Scientist: The target is a DUF1801 domain-containing protein from Undibacterium: MENRVEQFLQDLRLTNAVCYELVQALRQQILSASNSTDETVQEEIKYGGILFAVEQAFCGIFAYANHVSLEFGEGAGLPDQFGVLEGKGKFRRHIKLTTLADIKNKHVMHYIKLAYQGL

The starting minibinder is: MFSDKDEVKKELKKFAKKLKKIFKLEKVTISYKFNKNNDIQLTVKYDGKELTVDEKEGSFLFMAEDIVIAVLEKQ

Modelled complex:
């Protein structure tokens, strides 16, 4: 039985290799958020992106033509120490990434851990 | 384009019902389009008024919906 996440990533690799590398790098960091726990982060393909959940979704990755967005569904409640969370909505914030360097420079793992811990 | 258009239509129907309940609106119609950069633009028509939301950076469907909620809460 073919995994929908694997299918999505294979299609992305063929159509947008730059965003594919970004998505895979982000995905590995998000999946690692539960390494020190007995929880497993679940992945689901919805709305053209990958949603990540433990009981409830805590973030998602969405690939566009020229960038990747890491979205936090409750991002307005996350402390924004480094000032990188964007969004004008009531609840949702995101981080826009265009290069692999952005993962470090925008402190992506910091926000992934905050979102995971706030579950 | 990675979004299924039927998924988007289903979600927006649910969102319209949610807006009617939360804000006590009689009619809500939501339309959408994607711009040149594949950002989503939502247009919400409600009780003779109109609101358009265009969030370029990360204009994912739920981001745009979230902005609609924020704007309607402020009147």
């Amino acid at each position: 039985m073919e995994n929908r996440v694997e299918q999505f990533l294979q299609d992305l690799r063929l159509t947008n290799a730059v965003c594919y590398e970004l998505v895979q790098a982000l995905r590995q960091q998000i999946l690692s958020a539960s390494n020190s726990t007995d929880e497993t982060v679940q992945e689901e393909i919805k709305y053209g992106g990958i949603l990540f959940a433990v009981e409830q979704a805590f973030c998602g990755i969405f690939a566009y033509a020229n960038h990747v967005s890491l979205e936090f569904g409750e991002g307005a409640g996350l402390p924004d120490q480094f000032g990188v969370l964007e969004g004008k909505g009531k609840f949702r914030r995101h981080i826009k990434l265009t290069t692999l360097a952005d993962i470090k420079n925008k402190h992506v793992m910091h926000y992934i851990k905050l979102a995971y811990q706030g579950l | 384009m990675f979004s299924d258009k039927d998924e988007v239509k289903k979600e927006l129907k649910k969102f319209a019902k949610k807006l009617k309940k939360i804000f006590k609106l009689e009619k809500v119609t939501i339309s959408y389009k994607f711009n040149k950069n594949n950002d989503i633009q939502l247009t919400v028509k409600y009780d003779g008024k109109e609101l358009t939301v265009d969030e370029k950076e990360g204009s994912f469907l739920f981001m745009a919906e979230d902005i609609v909620i924020a704007v309607l809460e402020k009147q």

Every structure here is modelled, and every verdict on binding is a prediction drawn from those models, not a measurement.

The first variant is S59Q. Binder Ser59, in a loop, only grazes target Tyr64. What does glutamine do?

Colleague: It scores level with the parent sequence and is not kept. Gln59 also just grazes Tyr64, so the extra length seems to add little, though binder Glu57 gains a salt bridge to target Lys88.

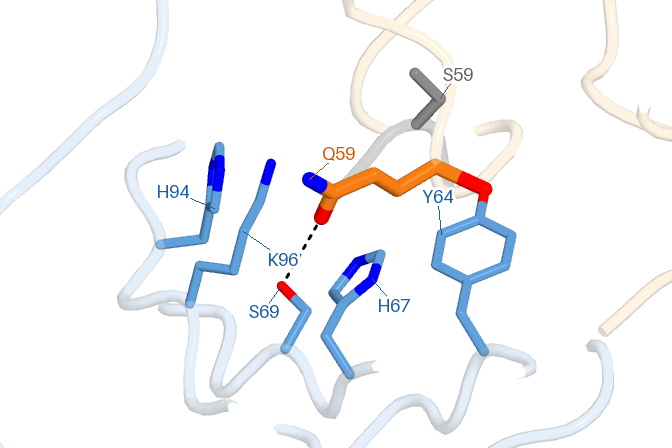
S59Q, with the old side chain gray, the new one orange, and target Tyr64, His67, Ser69, His94 and Lys96 blue. Here and below, any dashes link polar atoms that lie close in one sampled model; only those that persist from model to model count as bonds in the text.

Scientist: And I67A/E73Q? In the binder's second helix, Ile67 rests against target Lys88, and Glu73 forms a salt bridge with target Lys90.

Colleague: This variant is predicted to bind worse, so the parent sequence stays. It has no reliable pose. Shrinking a hydrophobic side chain and removing a charge could each loosen the hold on that lysine-bearing target loop.

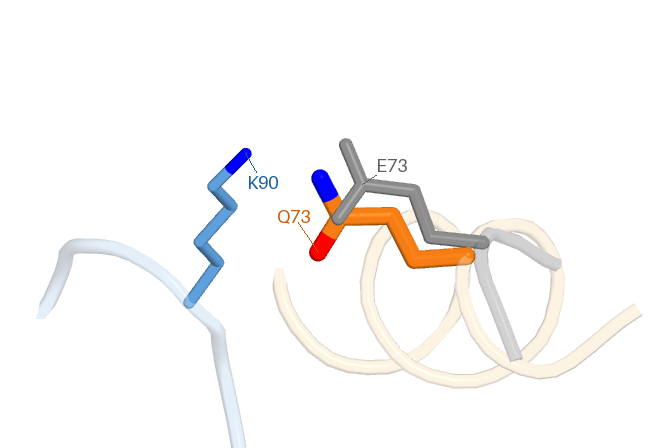
E73Q beside target Lys90.

Scientist: What about E11R/E57L? Binder Glu11, in the first helix, brushes target Tyr47. The binder's loop residue Glu57 lies against target Lys96, close to the like charge of target Glu86.

Colleague: The pair scores below the parent sequence and is dropped. Its placement is uncertain. Both substitutions make the binder more positive, which may suit this lysine-rich site poorly.

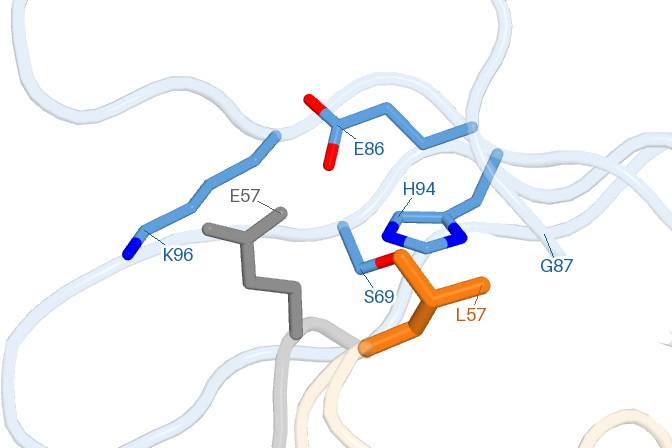
E57L, laid onto the parent sequence's pose, near target Glu86, His94 and Lys96.

Scientist: N38M changes a binder loop residue that skims target Tyr64. Does it matter?

Colleague: Predicted binding is about the same, and Asn38 stays. Methionine finds no lasting partner, which probably explains why, despite new backbone hydrogen bonds from binder Gly58 and Ser59.

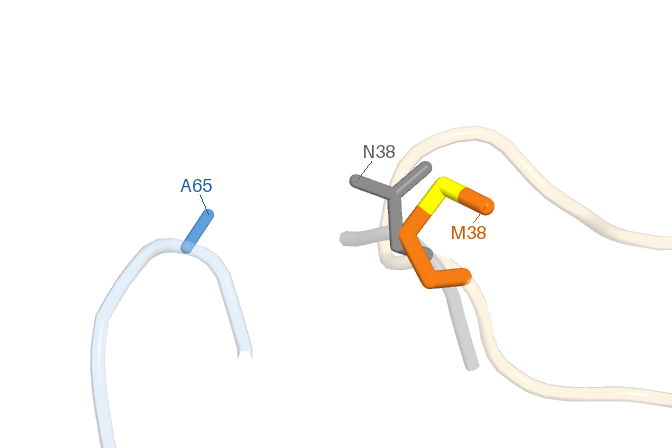
N38M near target Ala65.

Scientist: In the binder's second helix, Met63 lies against target Arg92 and His94. How does M63L fare?

Colleague: It roughly ties with the parent sequence and is not adopted. Leucine keeps both contacts and also reaches target Glu71, so either hydrophobic side chain appears to fit.

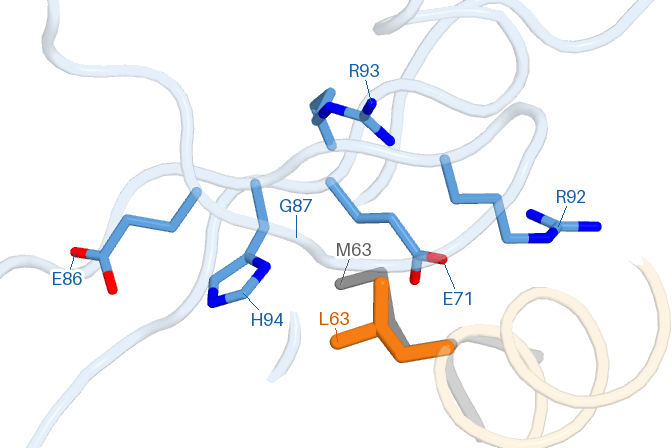
M63L among target Glu71, Arg92 and His94.

Scientist: D39E is in the binder's second strand, where Asp39 makes no stable contact with the target. What happens?

Colleague: The variant scores above the parent sequence and replaces it. Glu39 has no stable target contact either, so the contacts do not explain the gain.

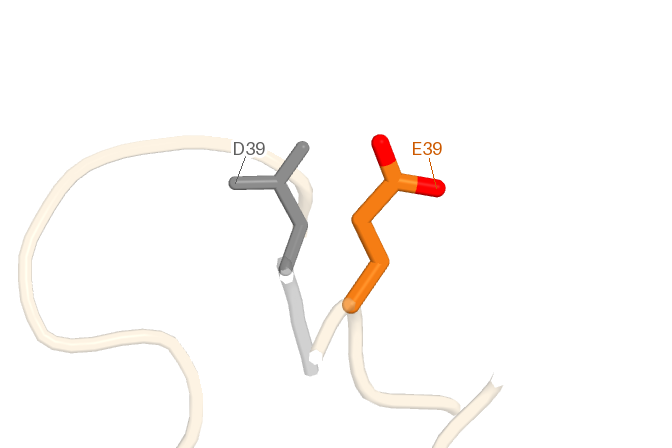
D39E, with no target residue close enough to draw.

Scientist: F62S/A70E alters the second helix. Binder Phe62 packs against target Tyr47 and Arg92, and binder Ala70 against target Gly89 and Lys90. What is the prediction?

Colleague: It is predicted to bind far worse and is set aside. No dependable pose emerges. Serine may give up too much packing, glutamate may crowd the target loop, or both.

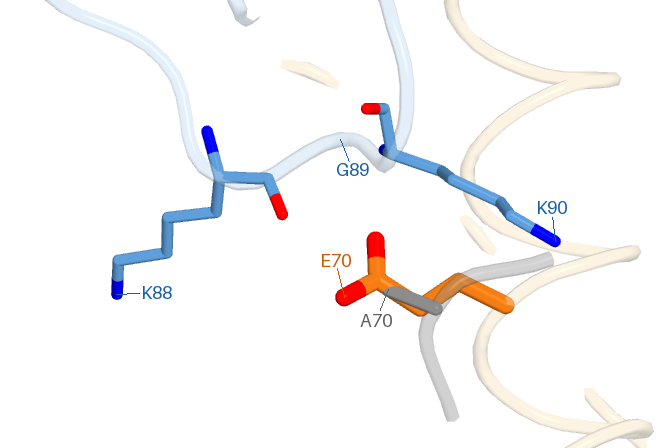
A70E facing target Lys88, Gly89 and Lys90.

Scientist: And F62P alone, replacing that same binder ring next to target Tyr47 and Arg92?

Colleague: That scores far above the parent sequence and is carried forward. Pro62 keeps both contacts, and binder Met63 now meets target Gly87. An aromatic ring is evidently unnecessary. Proline often suits the first turn of a helix, so it may steady the backbone while offering a nonpolar surface that serine lacks.

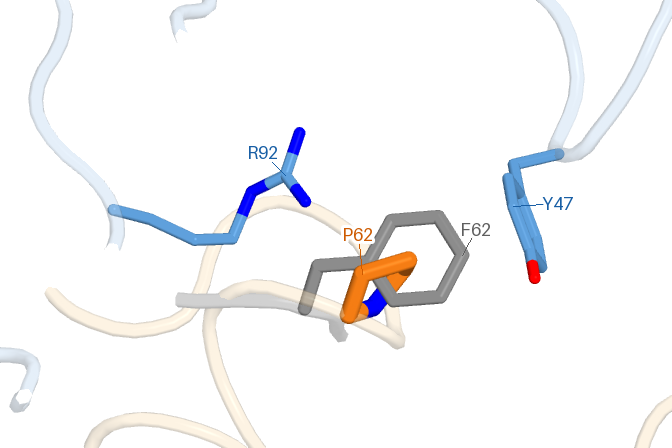
F62P with target Tyr47 and Arg92.

Scientist: How about F60W/A70T? The binder's loop residue Phe60 touches target Tyr47, Phe62, Glu71 and Arg92, while binder Ala70 sits against target Gly89 and Lys90.

Colleague: The variant scores far below the parent sequence, so neither substitution stays. Trp60 has the same partners and Thr70 hydrogen-bonds to the Lys90 backbone, but binder Ile67 and Ile69 lose their packing against that target loop. Added bulk at either position may disturb the fit.

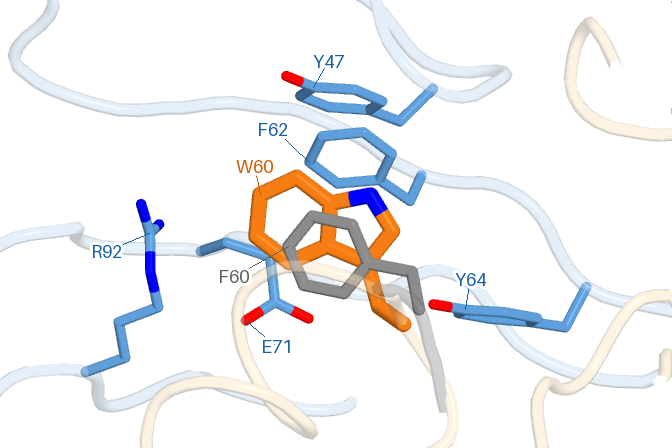
F60W among target Tyr47, Phe62, Tyr64, Glu71 and Arg92.

Scientist: Binder Glu11 now rests on target Tyr47, and binder Ala70 still meets target Gly89 and Lys90. What comes of E11I/A70L?

Colleague: Predicted binding is far worse, and the parent sequence stands. The binder cannot be placed with confidence. Glutamate, threonine and leucine at position 70 all accompany large losses, suggesting limited room, although each comes with a second substitution.

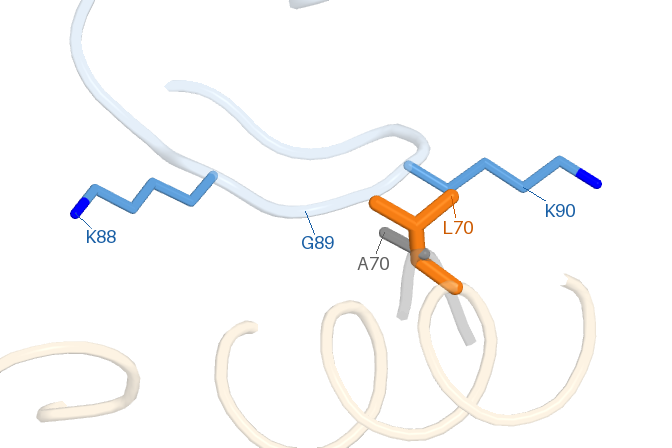
A70L facing target Lys88, Gly89 and Lys90.

Scientist: What does E11Q do alone, at that contact with target Tyr47?

Colleague: It scores much like the parent sequence, which keeps Glu11. Gln11 only brushes the ring, so neither the charge nor close packing seems essential here.

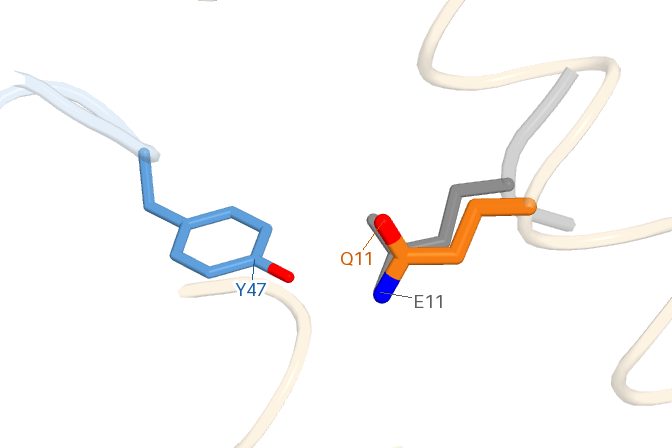
E11Q beside target Tyr47.

Scientist: E73T changes the binder helix residue that packs and forms a salt bridge with target Lys90. What follows?

Colleague: The prediction hardly moves, and Glu73 is retained. Thr73 scarcely reaches Lys90, so the bridge looks dispensable, as surface salt bridges often are. That points tentatively to I67A as the costly half of I67A/E73Q.

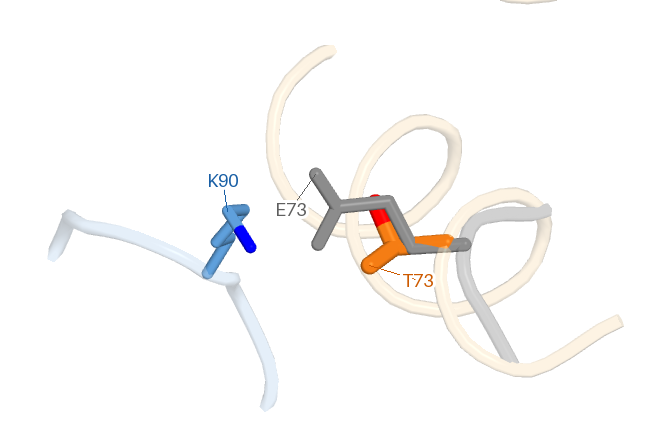
E73T beside target Lys90.

Scientist: Take F60M/M63E. Binder Phe60 contacts target Tyr47, Phe62, Glu71 and Arg92, and binder Met63 contacts target Gly87, Lys88 and Arg92. How does it compare?

Colleague: It is predicted to bind better and becomes the parent sequence. Met60 packs against target Phe62 and Glu71, while binder Leu61 gains contact with target Tyr47. Glu63 hydrogen-bonds to target His94, despite the like charge of Glu71 nearby. That bond or methionine's flexibility could be responsible, but the two effects cannot be separated.

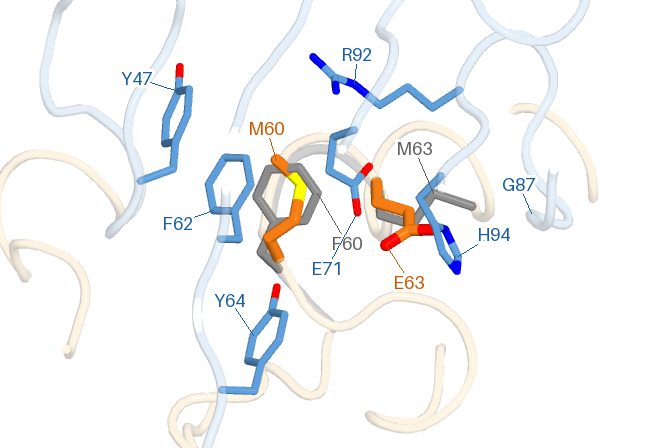
F60M/M63E with target Tyr47, Phe62, Glu71, Arg92 and His94.

Scientist: And I69L, where the binder's second helix lightly touches target Lys90?

Colleague: There is no clear predicted difference, so Ile69 remains. Leu69 lightly touches target Phe91 instead, as might be expected at the interface's edge.

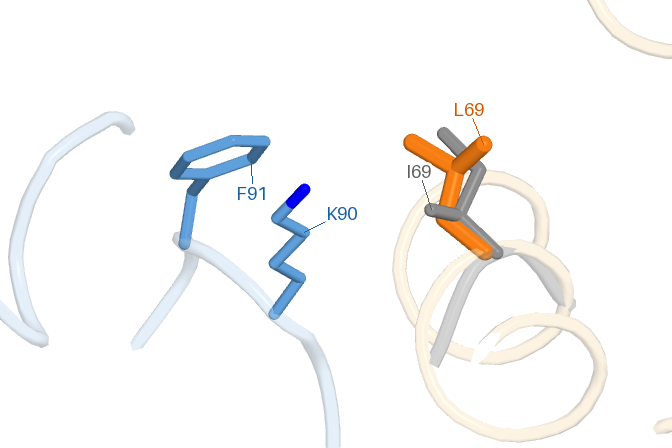
I69L near target Lys90 and Phe91.

Scientist: Binder Glu7, in the first helix, lies against target Lys46 and Tyr47 and hydrogen-bonds to the Tyr47 backbone. Binder Leu61, in the second, also leans on Tyr47. What about E7L/L61S?

Colleague: Scoring far below the parent sequence, it is discarded. The pose shifts: Leu7 merely grazes target Arg4, and Ser61 meets target Phe62 and hydrogen-bonds to target Glu71. Binder Ser3 lets go of Tyr47 too, so losing the hold around that tyrosine is a plausible cause.

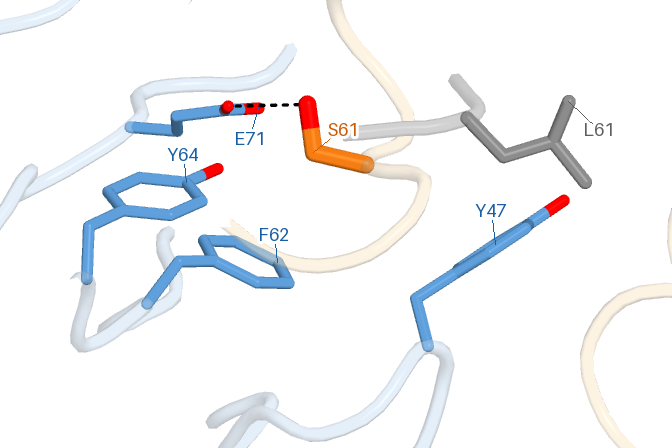
L61S among target Tyr47, Phe62, Tyr64 and Glu71.

Scientist: In S3N/E39D, binder position 39 returns to aspartate. Glu39 now touches target Tyr64, while the binder's loop residue Ser3 touches target Tyr47 and hydrogen-bonds to the backbone of Tyr47 and Gly48. Where does this land?

Colleague: It scores above the parent sequence, and both substitutions are kept. Asn3 touches Tyr47 without those hydrogen bonds, and Asp39 still meets Tyr64. Binder Phe2 gains packing against target Phe8 and Asp11, and binder Asn38 against target Gly48, which may account for the gain. Glutamate scores above aspartate at 39 in the earlier background, so the reversal itself need not be helping.

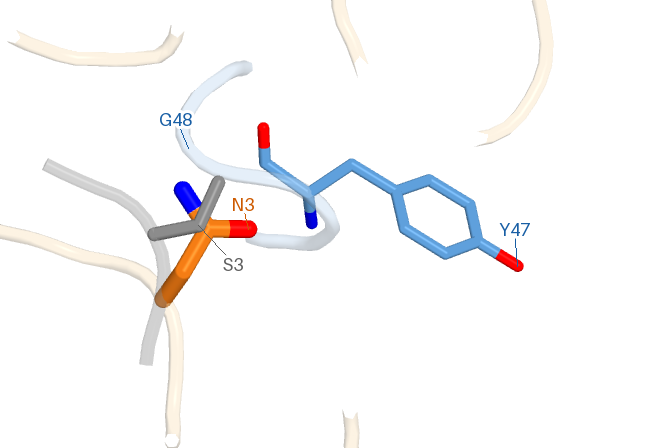
S3N beside target Tyr47 and Gly48.

Scientist: What of D66S? Asp66, in the binder's second helix, lies along target Gly89 through Arg92 and hydrogen-bonds to the backbone of Lys90, Phe91 and Arg92.

Colleague: The variant is predicted to bind far worse, so Asp66 stays. No trustworthy pose is found. A carboxylate can accept hydrogen bonds from several backbone amides at once, which a short, neutral serine probably cannot match.

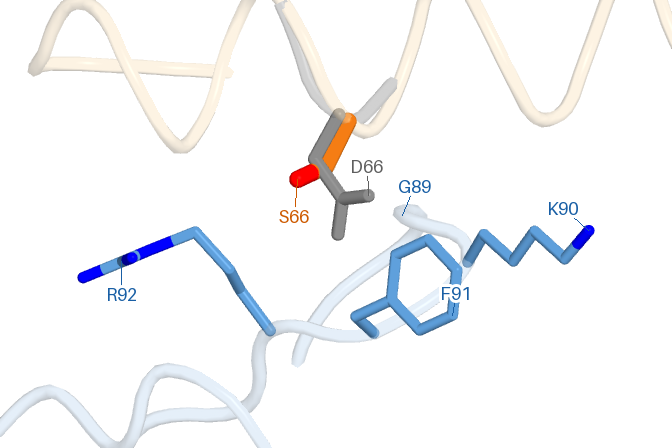
D66S, laid onto the parent sequence's pose, with target Gly89, Lys90, Phe91 and Arg92.

Scientist: E55N/E57N changes a binder loop. Glu55 forms a salt bridge with target Lys88, and Glu57 forms one with target Lys96 while sitting near target Glu86. How does it score?

Colleague: Far below the parent sequence, which is retained. Asn55 has no lasting target contact, and Asn57 makes a backbone hydrogen bond to target His94. Losing both salt bridges likely outweighs any relief from repulsion by Glu86, though the share of each is unknown.

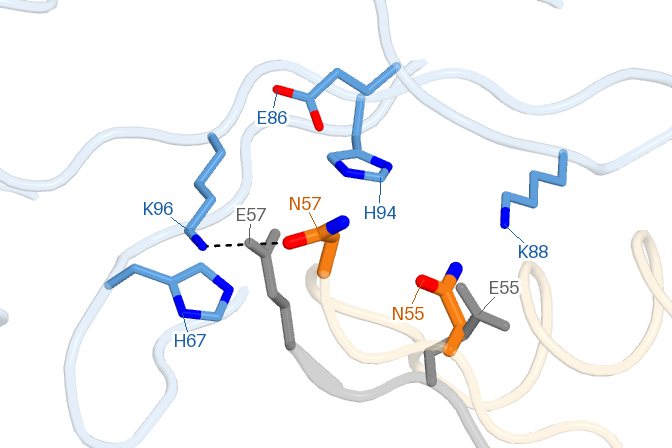
E55N/E57N with target Glu86, Lys88, His94 and Lys96.

Scientist: Which variant is best overall?

Colleague: The one carrying S3N/F60M/F62P/M63E relative to the start. It is predicted to bind far better than the starting minibinder, with a confidently modelled interface: MFNDKDEVKKELKKFAKKLKKIFKLEKVTISYKFNKNNDIQLTVKYDGKELTVDEKEGSMLPEAEDIVIAVLEKQ

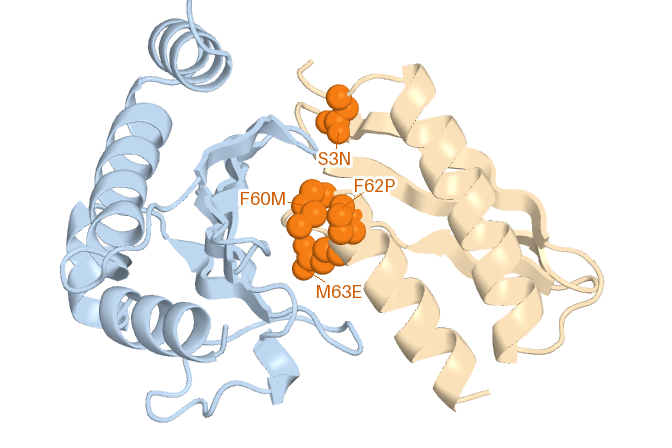
The whole final complex, with the target pale blue, the binder pale orange, and side chains that differ from the start as orange spheres.

Scientist: So what does this target want from a binder?

Colleague: Most clearly, the predictions favor aspartate at binder position 66, bonding to the backbone of target Lys90 through Arg92, and proline at 62, against target Tyr47 and Arg92. Single substitutions support both.

Paired substitutions give less certain support to the rest. They favor binder Met60 against target Phe62, together with binder Glu63 bonding to target His94, and acidic side chains at binder 55 and 57 facing target Lys88 and Lys96. They also favor hydrophobic packing from binder Leu61 and Ile67 onto target Tyr47 and Lys88, asparagine at binder 3 beside that tyrosine, and a small alanine at binder 70 against target Gly89.

The predictions argue against trading binder Asp66 for serine, enlarging Ala70, neutralizing the acidic loop or stripping contacts from target Tyr47. The single substitutions at binder positions 11, 38, 59, 69 and 73 make little predicted difference.